# An antibody against a Mini-ribonuclease 3-like protein

The target was a Mini-ribonuclease 3-like protein from Fusobacteriales: MDNVDFSKDIRDYSGLELAFLGDAIWELEIRKYYLQFGYNIPTLNKYVKAKVNAKYQSLIYKKIINDLDEEFKVIGKRAKNSNIKTFPRSCTVMEYKEATALEAIIGAMYLLKKEEEIKKIINIVIKGE

The starting Fv, numbered sequentially along each chain (H: heavy, L: light; target residues unprefixed): VH: QVQLQESGPGLVAPSQSLSITCTVSGFSLTDYAVNWVRQPPGKGLEWLGMILRTGDATYNSALKSRLSISKDNSKSQVFLKMNSLHTDDTARYYCARTDDVRLLYWGQGTTVTVSS VL: DIVLTQSPASLSASVGETVTITCRASGNDDGDVAWYQQKQGKSPQLLVYYTDKLADGVPSRFSGSGSGTQYSLKINSLQPDDFGSYYCQHDYYPRYTFGGGTKLEIK

Computed backbone of the complex, before any changes:
């Protein structure tokens, strides 16, 4: 349930702001999926971590970007080209930028009420499609 | 006491459909995933798929176009359906409960022969 | 999907020997390996999970090890009751994959 007014144009948000939101949405969908298996908490954490890290998100970004509507390609490119100040040691700079782009796309989809498009991307991840 | 028992048709003709029922006791299907595994005569184990606590299912990617797994929580039953049978589908079919990542509890299996 | 290559396909050994069965994964997805024993005419039984954890009631002469793409099951001081088939299983979530099996026979 959304208590925040998202009446603003999606372009009012920076790529990094969209990625900030998209990070949470991505993890929520991955966690919801794995809860169905009956795993104990350590196993859940292990499997979720494997699907929410930047290296993996970079792989998914590259896999899907050419199939997205132009609106989302632009959002992804803008976020990927953002002036990112810090990078984690666990991935390359390009991998982190691509993960940020994916998360920005997911964040934009959420704000635009395109949850069916988010589910399509998540299905590629969880079902190996 | 956790138990799983498979019940199937025994003999089925090629091109027909297979239906097997796994009846469980000692646990709720809303708490545990249940797997299907088969073993052709003299050969190894092949995982077919599982049904999750919620009723969503995952499948062996090579077989998913022919497989359907469903359940009835109130009857404590899990169902396997396989379409377009080949003689290569002759096997012993097991159901097994997942406990965390472990296939800990297995049924005794039921043999299905696909033959003209 | 992960393919598991299990070796050897068959193995003969004498009571009291130590044997090792290996399982190689086609890729590393941070999953674990389980090991199952299957005696003639019986359902598989869990021996090891999480690569190196013994299931309840499994004798300590069984041990699992490995990481990345290389895994093994070791049976110290082989007993007559240990012959049968052994399967490794990789938990490639949301899909499981079994190795091809190893038939352990007594010389």
């Amino acid at each position: 349930m959304d208590n925040v007014d998202f009446s603003k144009d999606i372009r009012d948000y920076s790529g990094l702001e969209l990625a900030f939101l998209g990070d949470a949405i991505w993890e929520l969908e991955i966690r919801k999926y794995y809860l169905q298996f009956g795993y104990n908490i350590p196993t859940l954490n292990k499997y979720v971590k494997a699907k929410v890290n930047a290296k993996y998100q970079s792989l998914i970004y590259k896999k899907i970007i050419n199939d997205l509507d132009e609106e989302f390609k632009v959002i992804g490119k803008r976020a990927k080209n953002s002036n990112i100040k810090t990078f984690p040691r666990s991935c390359t700079v390009m991998e982190y930028k691509e993960a940020t782009a994916l998360e920005a796309i997911i964040g934009a989809m959420y704000l635009l009420k395109k949850e069916e498009e988010i589910k399509k991307i998540i299905n590629i991840v969880i079902k190996g499609e | 006491q956790v138990q799983l028992q498979e019940s199937g048709p025994g003999l089925v003709a090629p091109s027909q459909s297979l239906s097997i029922t796994c009846t469980v006791s000692g646990f709720s299907l809303t708490d545990y995933a249940v797997n299907w595994v088969r073993q052709p005569p003299g050969k190894g184990l092949e995982w077919l798929g599982m049904i999750l606590r919620t009723g969503d299912a995952t499948y062996n990617s090579a077989l998913k176009s022919r497989l359907s797994i469903s359940k009835d929580n109130s009857k404590s039953q899990v169902f396997l359906k396989m379409n377009s049978l080949h003689t290569d589908d002759t096997a012993r079919y097991y159901c097994a409960r997942t406990d965390d990542v472990r296939l800990l509890y297995w049924g005794q299996g039921t043999t299905v022969t696909v033959s003209s | 999907d992960i393919v598991l290559t299990q070796s050897p396909a068959s193995l003969s050994a004498s009571v009291g020997e130590t044997v090792t069965i290996t399982c190689r994964a086609s890729g590393n997805d941070d999953g674990d390996v389980a090991w199952y024993q299957q005696k003639q005419g019986k359902s598989p039984q869990l021996l090891v999970y999480y690569t190196d954890k013994l299931a309840d009631g499994v004798p300590s002469r069984f041990s699992g090890s490995g990481s990345g793409t290389q895994y093994s099951l070791k049976i110290n001081s082989l007993q007559p009751d240990d012959f049968g088939s052994y399967y490794c299983q990789h938990d490639y979530y949301p899909r499981y994959t079994f190795g091809g099996g190893t038939k352990l026979e007594i010389k």

All structures and binding effects here are a model's predictions, presumably sensible but not measured.

## Around F37 and Y47

The first step combined H:M50A, H:D56S and L:D91G, and was expected to reduce affinity sharply. H:M50 had packed against F37, L:D91 had hydrogen-bonded to Y47, and H:D56 had grazed Q36. Shortening all three may have removed too much support, though the model could not place the variant reliably.

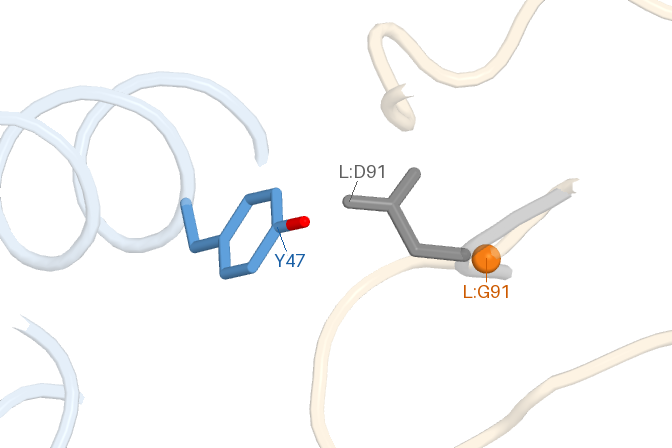
L:D91G near Y47, overlaid on the earlier pose, with the old side chain gray, the new residue orange and the target blue. In every panel, a dashed line is a polar contact in that particular model; the text counts only contacts that most of the models share.

With H:R53M, H:D100P, L:D30F and L:R95K, predicted affinity fell steeply. H:R53 had bonded to the backbone of L35 and Q36, H:D100 to N40 and T43, L:D30 through its backbone to K46, and L:R95 to the K127 backbone. No dependable pose emerged, but methionine and proline are poor substitutes for hydrogen-bonding side chains.

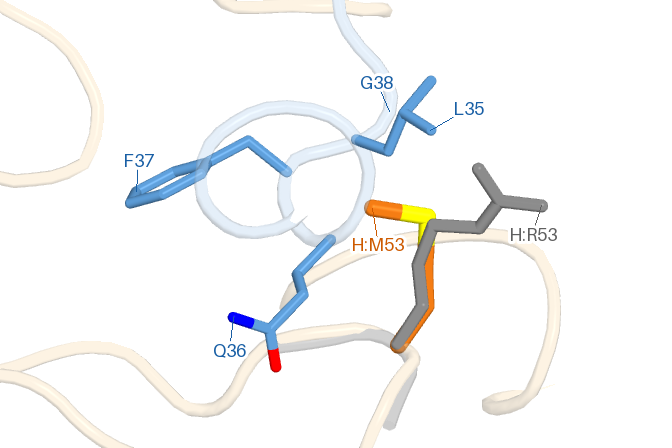
H:R53M overlaid on the earlier pose, beside L35, Q36, F37 and G38.

H:M50L, H:V101H and L:D30E were expected to reduce affinity greatly. They altered the residues contacting F37, the Y39/Y47 pair and K46, respectively. Histidine may have been too bulky beside the tyrosines, although the uncertain pose left that a guess.

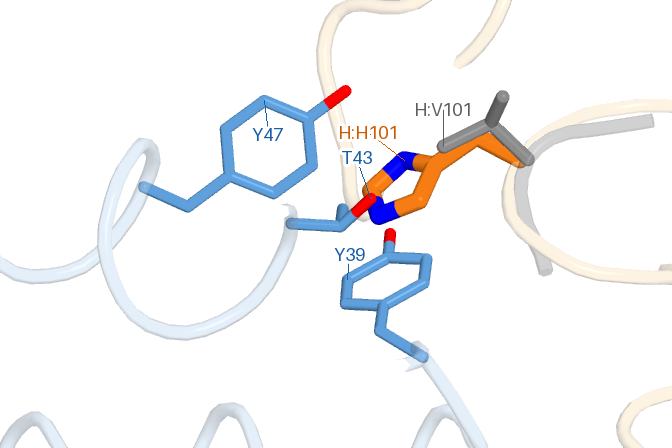
H:V101H overlaid on the earlier pose, near Y39, T43 and Y47.

## Polar contacts at N40, K46 and K127

For H:T58I, H:D100V, L:D30Q and L:D32I, the prediction was much weaker binding. H:T58 had only brushed Y33, but valine could not reproduce H:D100's side-chain hydrogen bonds, nor isoleucine L:D32's salt bridge to K46. Together with L:D30Q, that stripped three negative charges, and the model found no convincing placement.

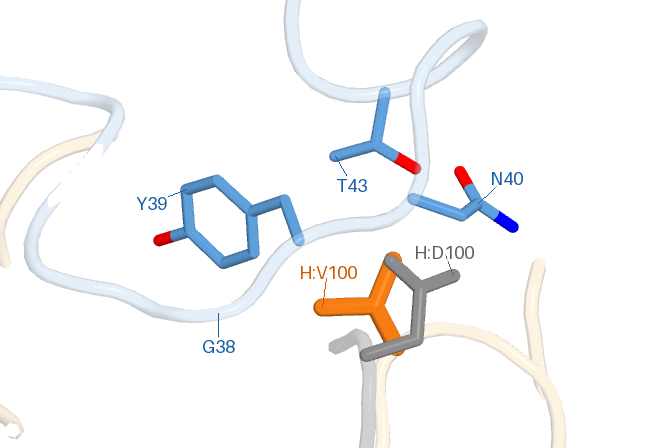
H:D100V overlaid on the earlier pose, with G38, Y39, N40 and T43.

Pairing H:A57I with L:R95I was also expected to reduce affinity substantially. H:A57 had no persistent contact, while L:R95 had bonded to the K127 backbone. Isoleucine's side chain cannot donate that bond, but with no trustworthy pose, the cause stayed unclear.

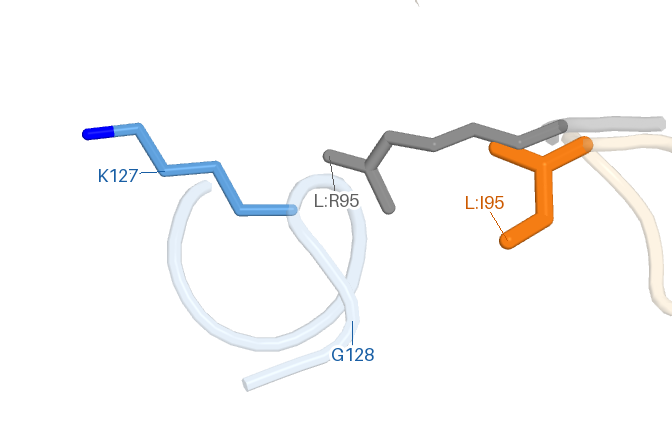
L:R95I beside K127 and G128.

## The aromatic surface and its edges

H:L52R, H:D100N, L:D32S and L:Y93R brought a large predicted loss of affinity and an unresolved pose. H:L52 had rested on Q36 and F37, and L:Y93 on Y34, Y47 and K51. Two arginines arrived as the aspartates facing N40 and K46 left, a positive shift that probably suited this aromatic, lysine-bearing surface poorly.

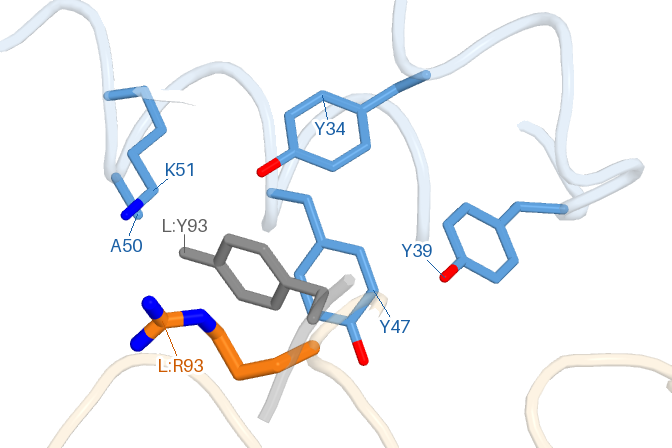
L:Y93R overlaid on the earlier pose, among Y34, Y39, Y47, A50 and K51.

The next step, L:Y50R with L:P94L, was expected to reduce affinity markedly. L:Y50 had hydrogen-bonded to N40 and T43, and L:P94 had nestled against F37 and I126. Leucine may have crowded that spot, though the variant's position was too uncertain to tell.

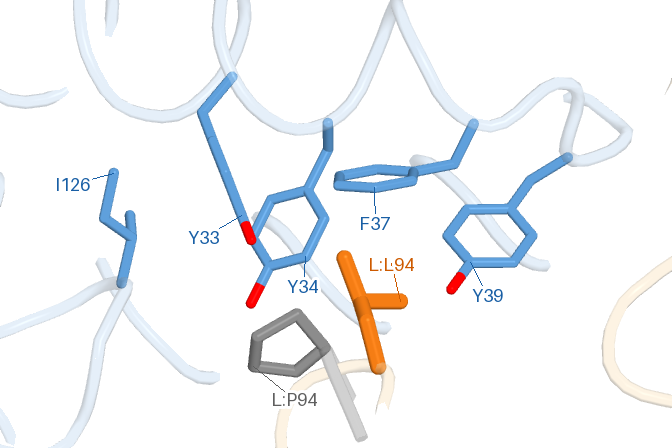
L:P94L near Y33, Y34, F37, Y39 and I126.

Predicted binding was far weaker with H:L52T, H:T54H and H:A57Q, all in CDR-H2. H:A57 had no regular partner, but H:L52 had covered Q36 and F37, and H:T54 had bonded to Q36. Shrinking one while enlarging the other plausibly spoiled the fit; no reliable pose was available to check.

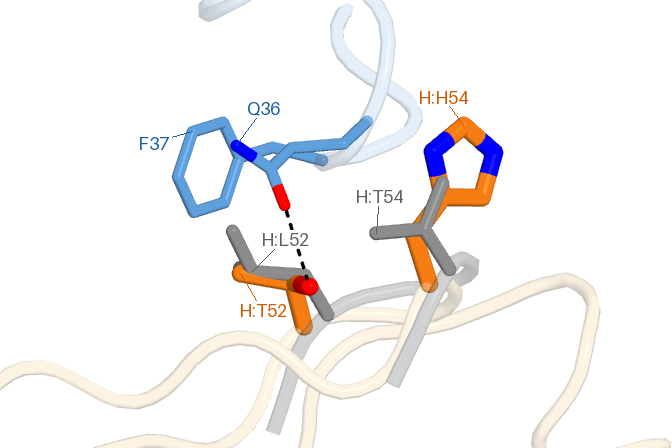
H:L52T and H:T54H beside Q36 and F37.

L:P94G and L:R95Y together were expected to enhance affinity greatly, and this design became the template. Glycine gave up proline's packing on F37 and I126 but made a backbone hydrogen bond to Y39. Tyrosine only skimmed I126 and K127, without arginine's bond.

Nearby, L:D91 gained a bond to Y39 and packing on Y47, and H:T58 settled against F37. These gains apparently outweighed losing H:V101's packing on Y47, L:D32's salt bridge to K46 and L:Y50's bond to T43. Glycine's flexibility and free backbone NH may have helped reseat the loop, but neither mutation was tried alone.

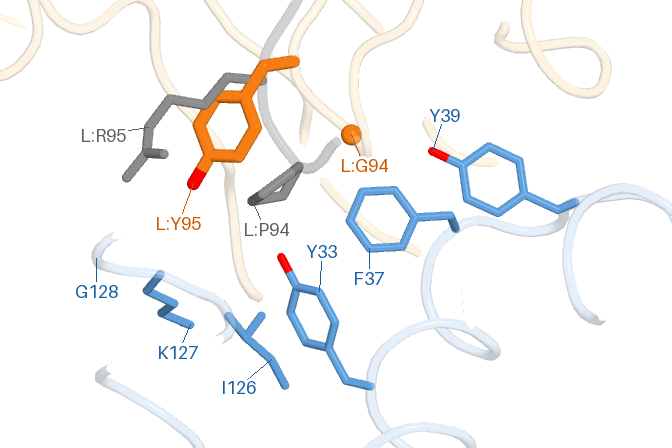
L:P94G and L:R95Y with Y33, F37, Y39, I126, K127 and G128.

## Along Y39 and N40

Against this template, H:D56Q, H:T98K, H:D100L and L:Y92K were expected to reduce affinity considerably. H:Q56 traded a salt bridge to K127 for packing on Y33 and a bond to Q36. H:K98 lay against F37 and Y39, and L:K92 paired with E129. H:L100 still touched N40 but lost the bonds to its backbone and T43, a loss the new contacts perhaps could not repay.

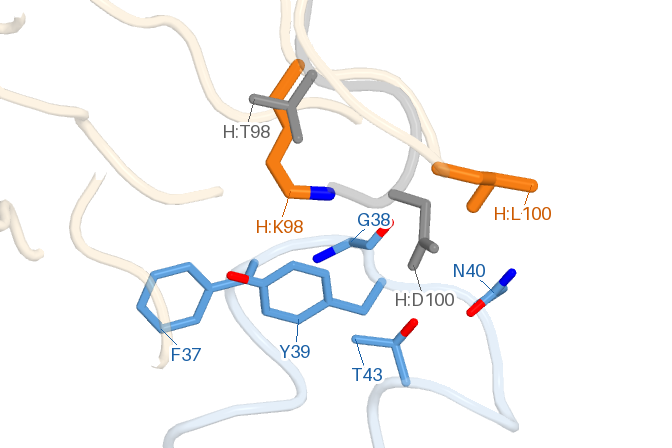
H:D100L and H:T98K along F37, G38, Y39, N40 and T43.

A steep drop in predicted affinity followed L:Y50S, L:D91S and L:G94K. The original residues had hydrogen-bonded to N40, to Y39 and Y47, and to Y39, respectively. The serines may have fallen short, and lysine added bulk where there had been none, but the model settled on no clear pose.

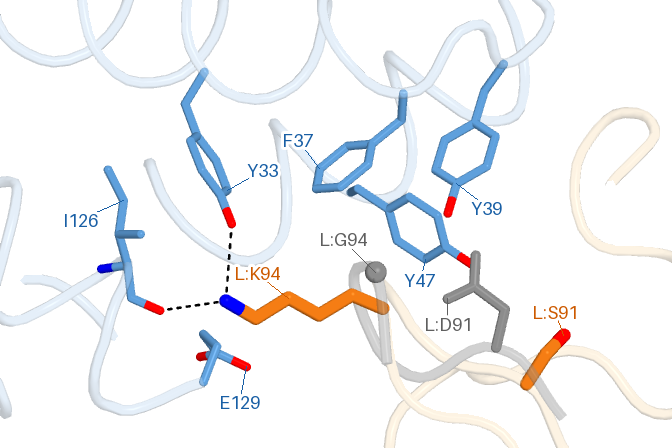
L:G94K and L:D91S near Y33, F37, Y39, Y47, I126 and E129.

H:T58V, H:V101T, L:D32N and L:Y93F were expected to enhance affinity, and all were carried forward. H:V58 stayed on F37, H:T101 stayed on Y39, and L:N32 still just grazed K46. L:F93 kept the packing on Y34, Y47, A50 and K51, suggesting the hydroxyl was dispensable. These largely shape-preserving swaps kept the same contacts, which therefore did not explain the gain.

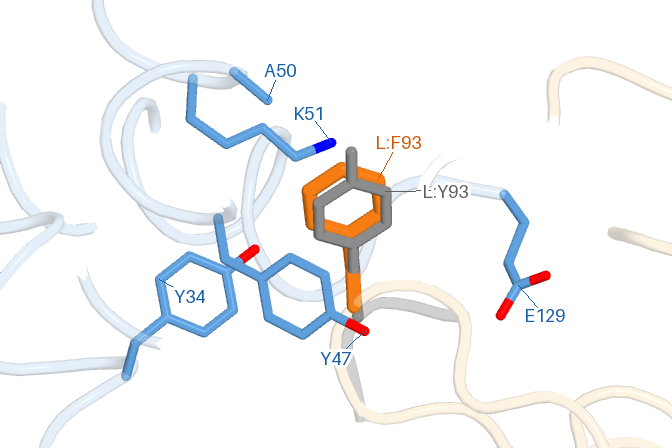
L:Y93F with Y34, Y47, A50, K51 and E129.

## Q36 and the CDR-L3 contacts

The combination H:T54Y, H:A57Y, L:D91M and L:Y95N was expected to reduce affinity heavily. H:Y54 and L:M91 kept their packing but lost hydrogen bonds, to Q36 and to Y39 and Y47, respectively. L:N95 lost the bond L:Y95 made to the I126 backbone in this template, and H:Y57 hardly reached K127.

H:D100 also let go of T43. New links from H:D56 to K127, L:Y50 to T43 and the L:F93 backbone to Y47 apparently could not compensate.

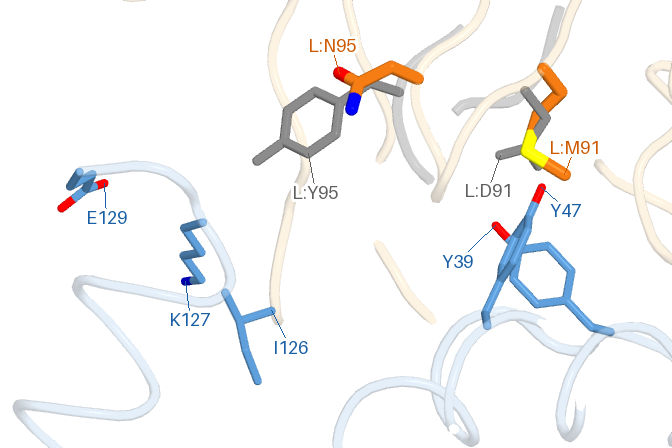
L:D91M and L:Y95N near Y39, Y47, I126, K127 and E129.

With H:D56N, L:D29L and L:Y92D, the design was expected to gain affinity and became the template. H:N56 turned a glancing contact with Q36 into a hydrogen bond, as an amide readily can. Neither L:L29 nor L:D92 held a lasting contact, but L:D30 gained packing and a salt bridge with K46, and H:D100 added a bond to N40. The benefit may thus have been partly indirect.

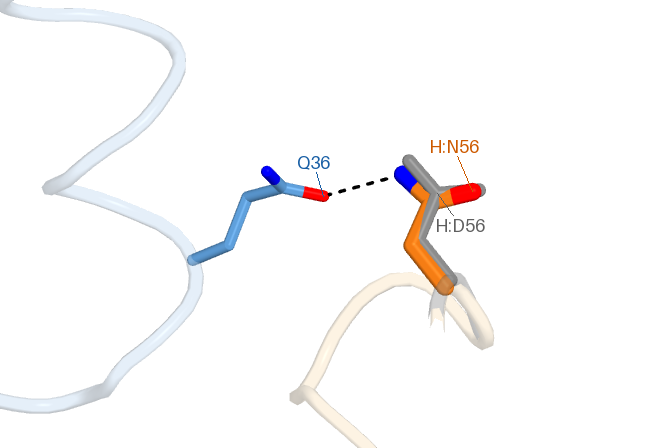
H:D56N beside Q36.

## The whole interface

That design was the best overall, with a confidently modelled interface and much higher predicted affinity than the start: VH: QVQLQESGPGLVAPSQSLSITCTVSGFSLTDYAVNWVRQPPGKGLEWLGMILRTGNAVYNSALKSRLSISKDNSKSQVFLKMNSLHTDDTARYYCARTDDTRLLYWGQGTTVTVSS VL: DIVLTQSPASLSASVGETVTITCRASGNLDGNVAWYQQKQGKSPQLLVYYTDKLADGVPSRFSGSGSGTQYSLKINSLQPDDFGSYYCQHDDFGYYTFGGGTKLEIK

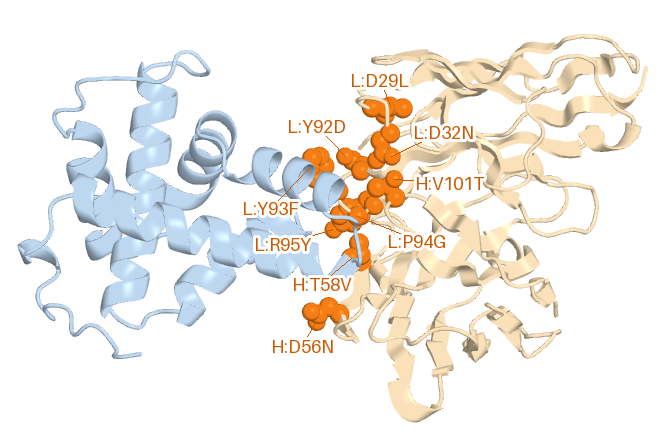
The final complex, with the target pale blue, the binder pale orange and side chains that differ from the start as orange spheres.

Because mutations always came in groups, single-position preferences remained inferences. On the heavy chain, the predictions favored hydrophobic H:M50, H:L52 and H:V58 around F37, with H:R53 bonding to the L35 and Q36 backbone and small polar H:T54 and H:N56 at Q36. They also favored aspartate at H:100 for N40 and T43, and a compact residue at H:101 against Y39.

On the light chain, they favored L:D91 and L:G94 bonding to Y39, with L:D91 and L:N32 engaging Y47 and an aromatic ring at L:93 over Y34, Y47, A50 and K51. L:D30 at K46, L:Y50 at T43 and L:Y95 at the I126 backbone completed the interface. The changes to avoid, by these predictions, were replacing H:D100 or L:D91, putting a large side chain at L:94, and adding positive charge against the aromatic surface.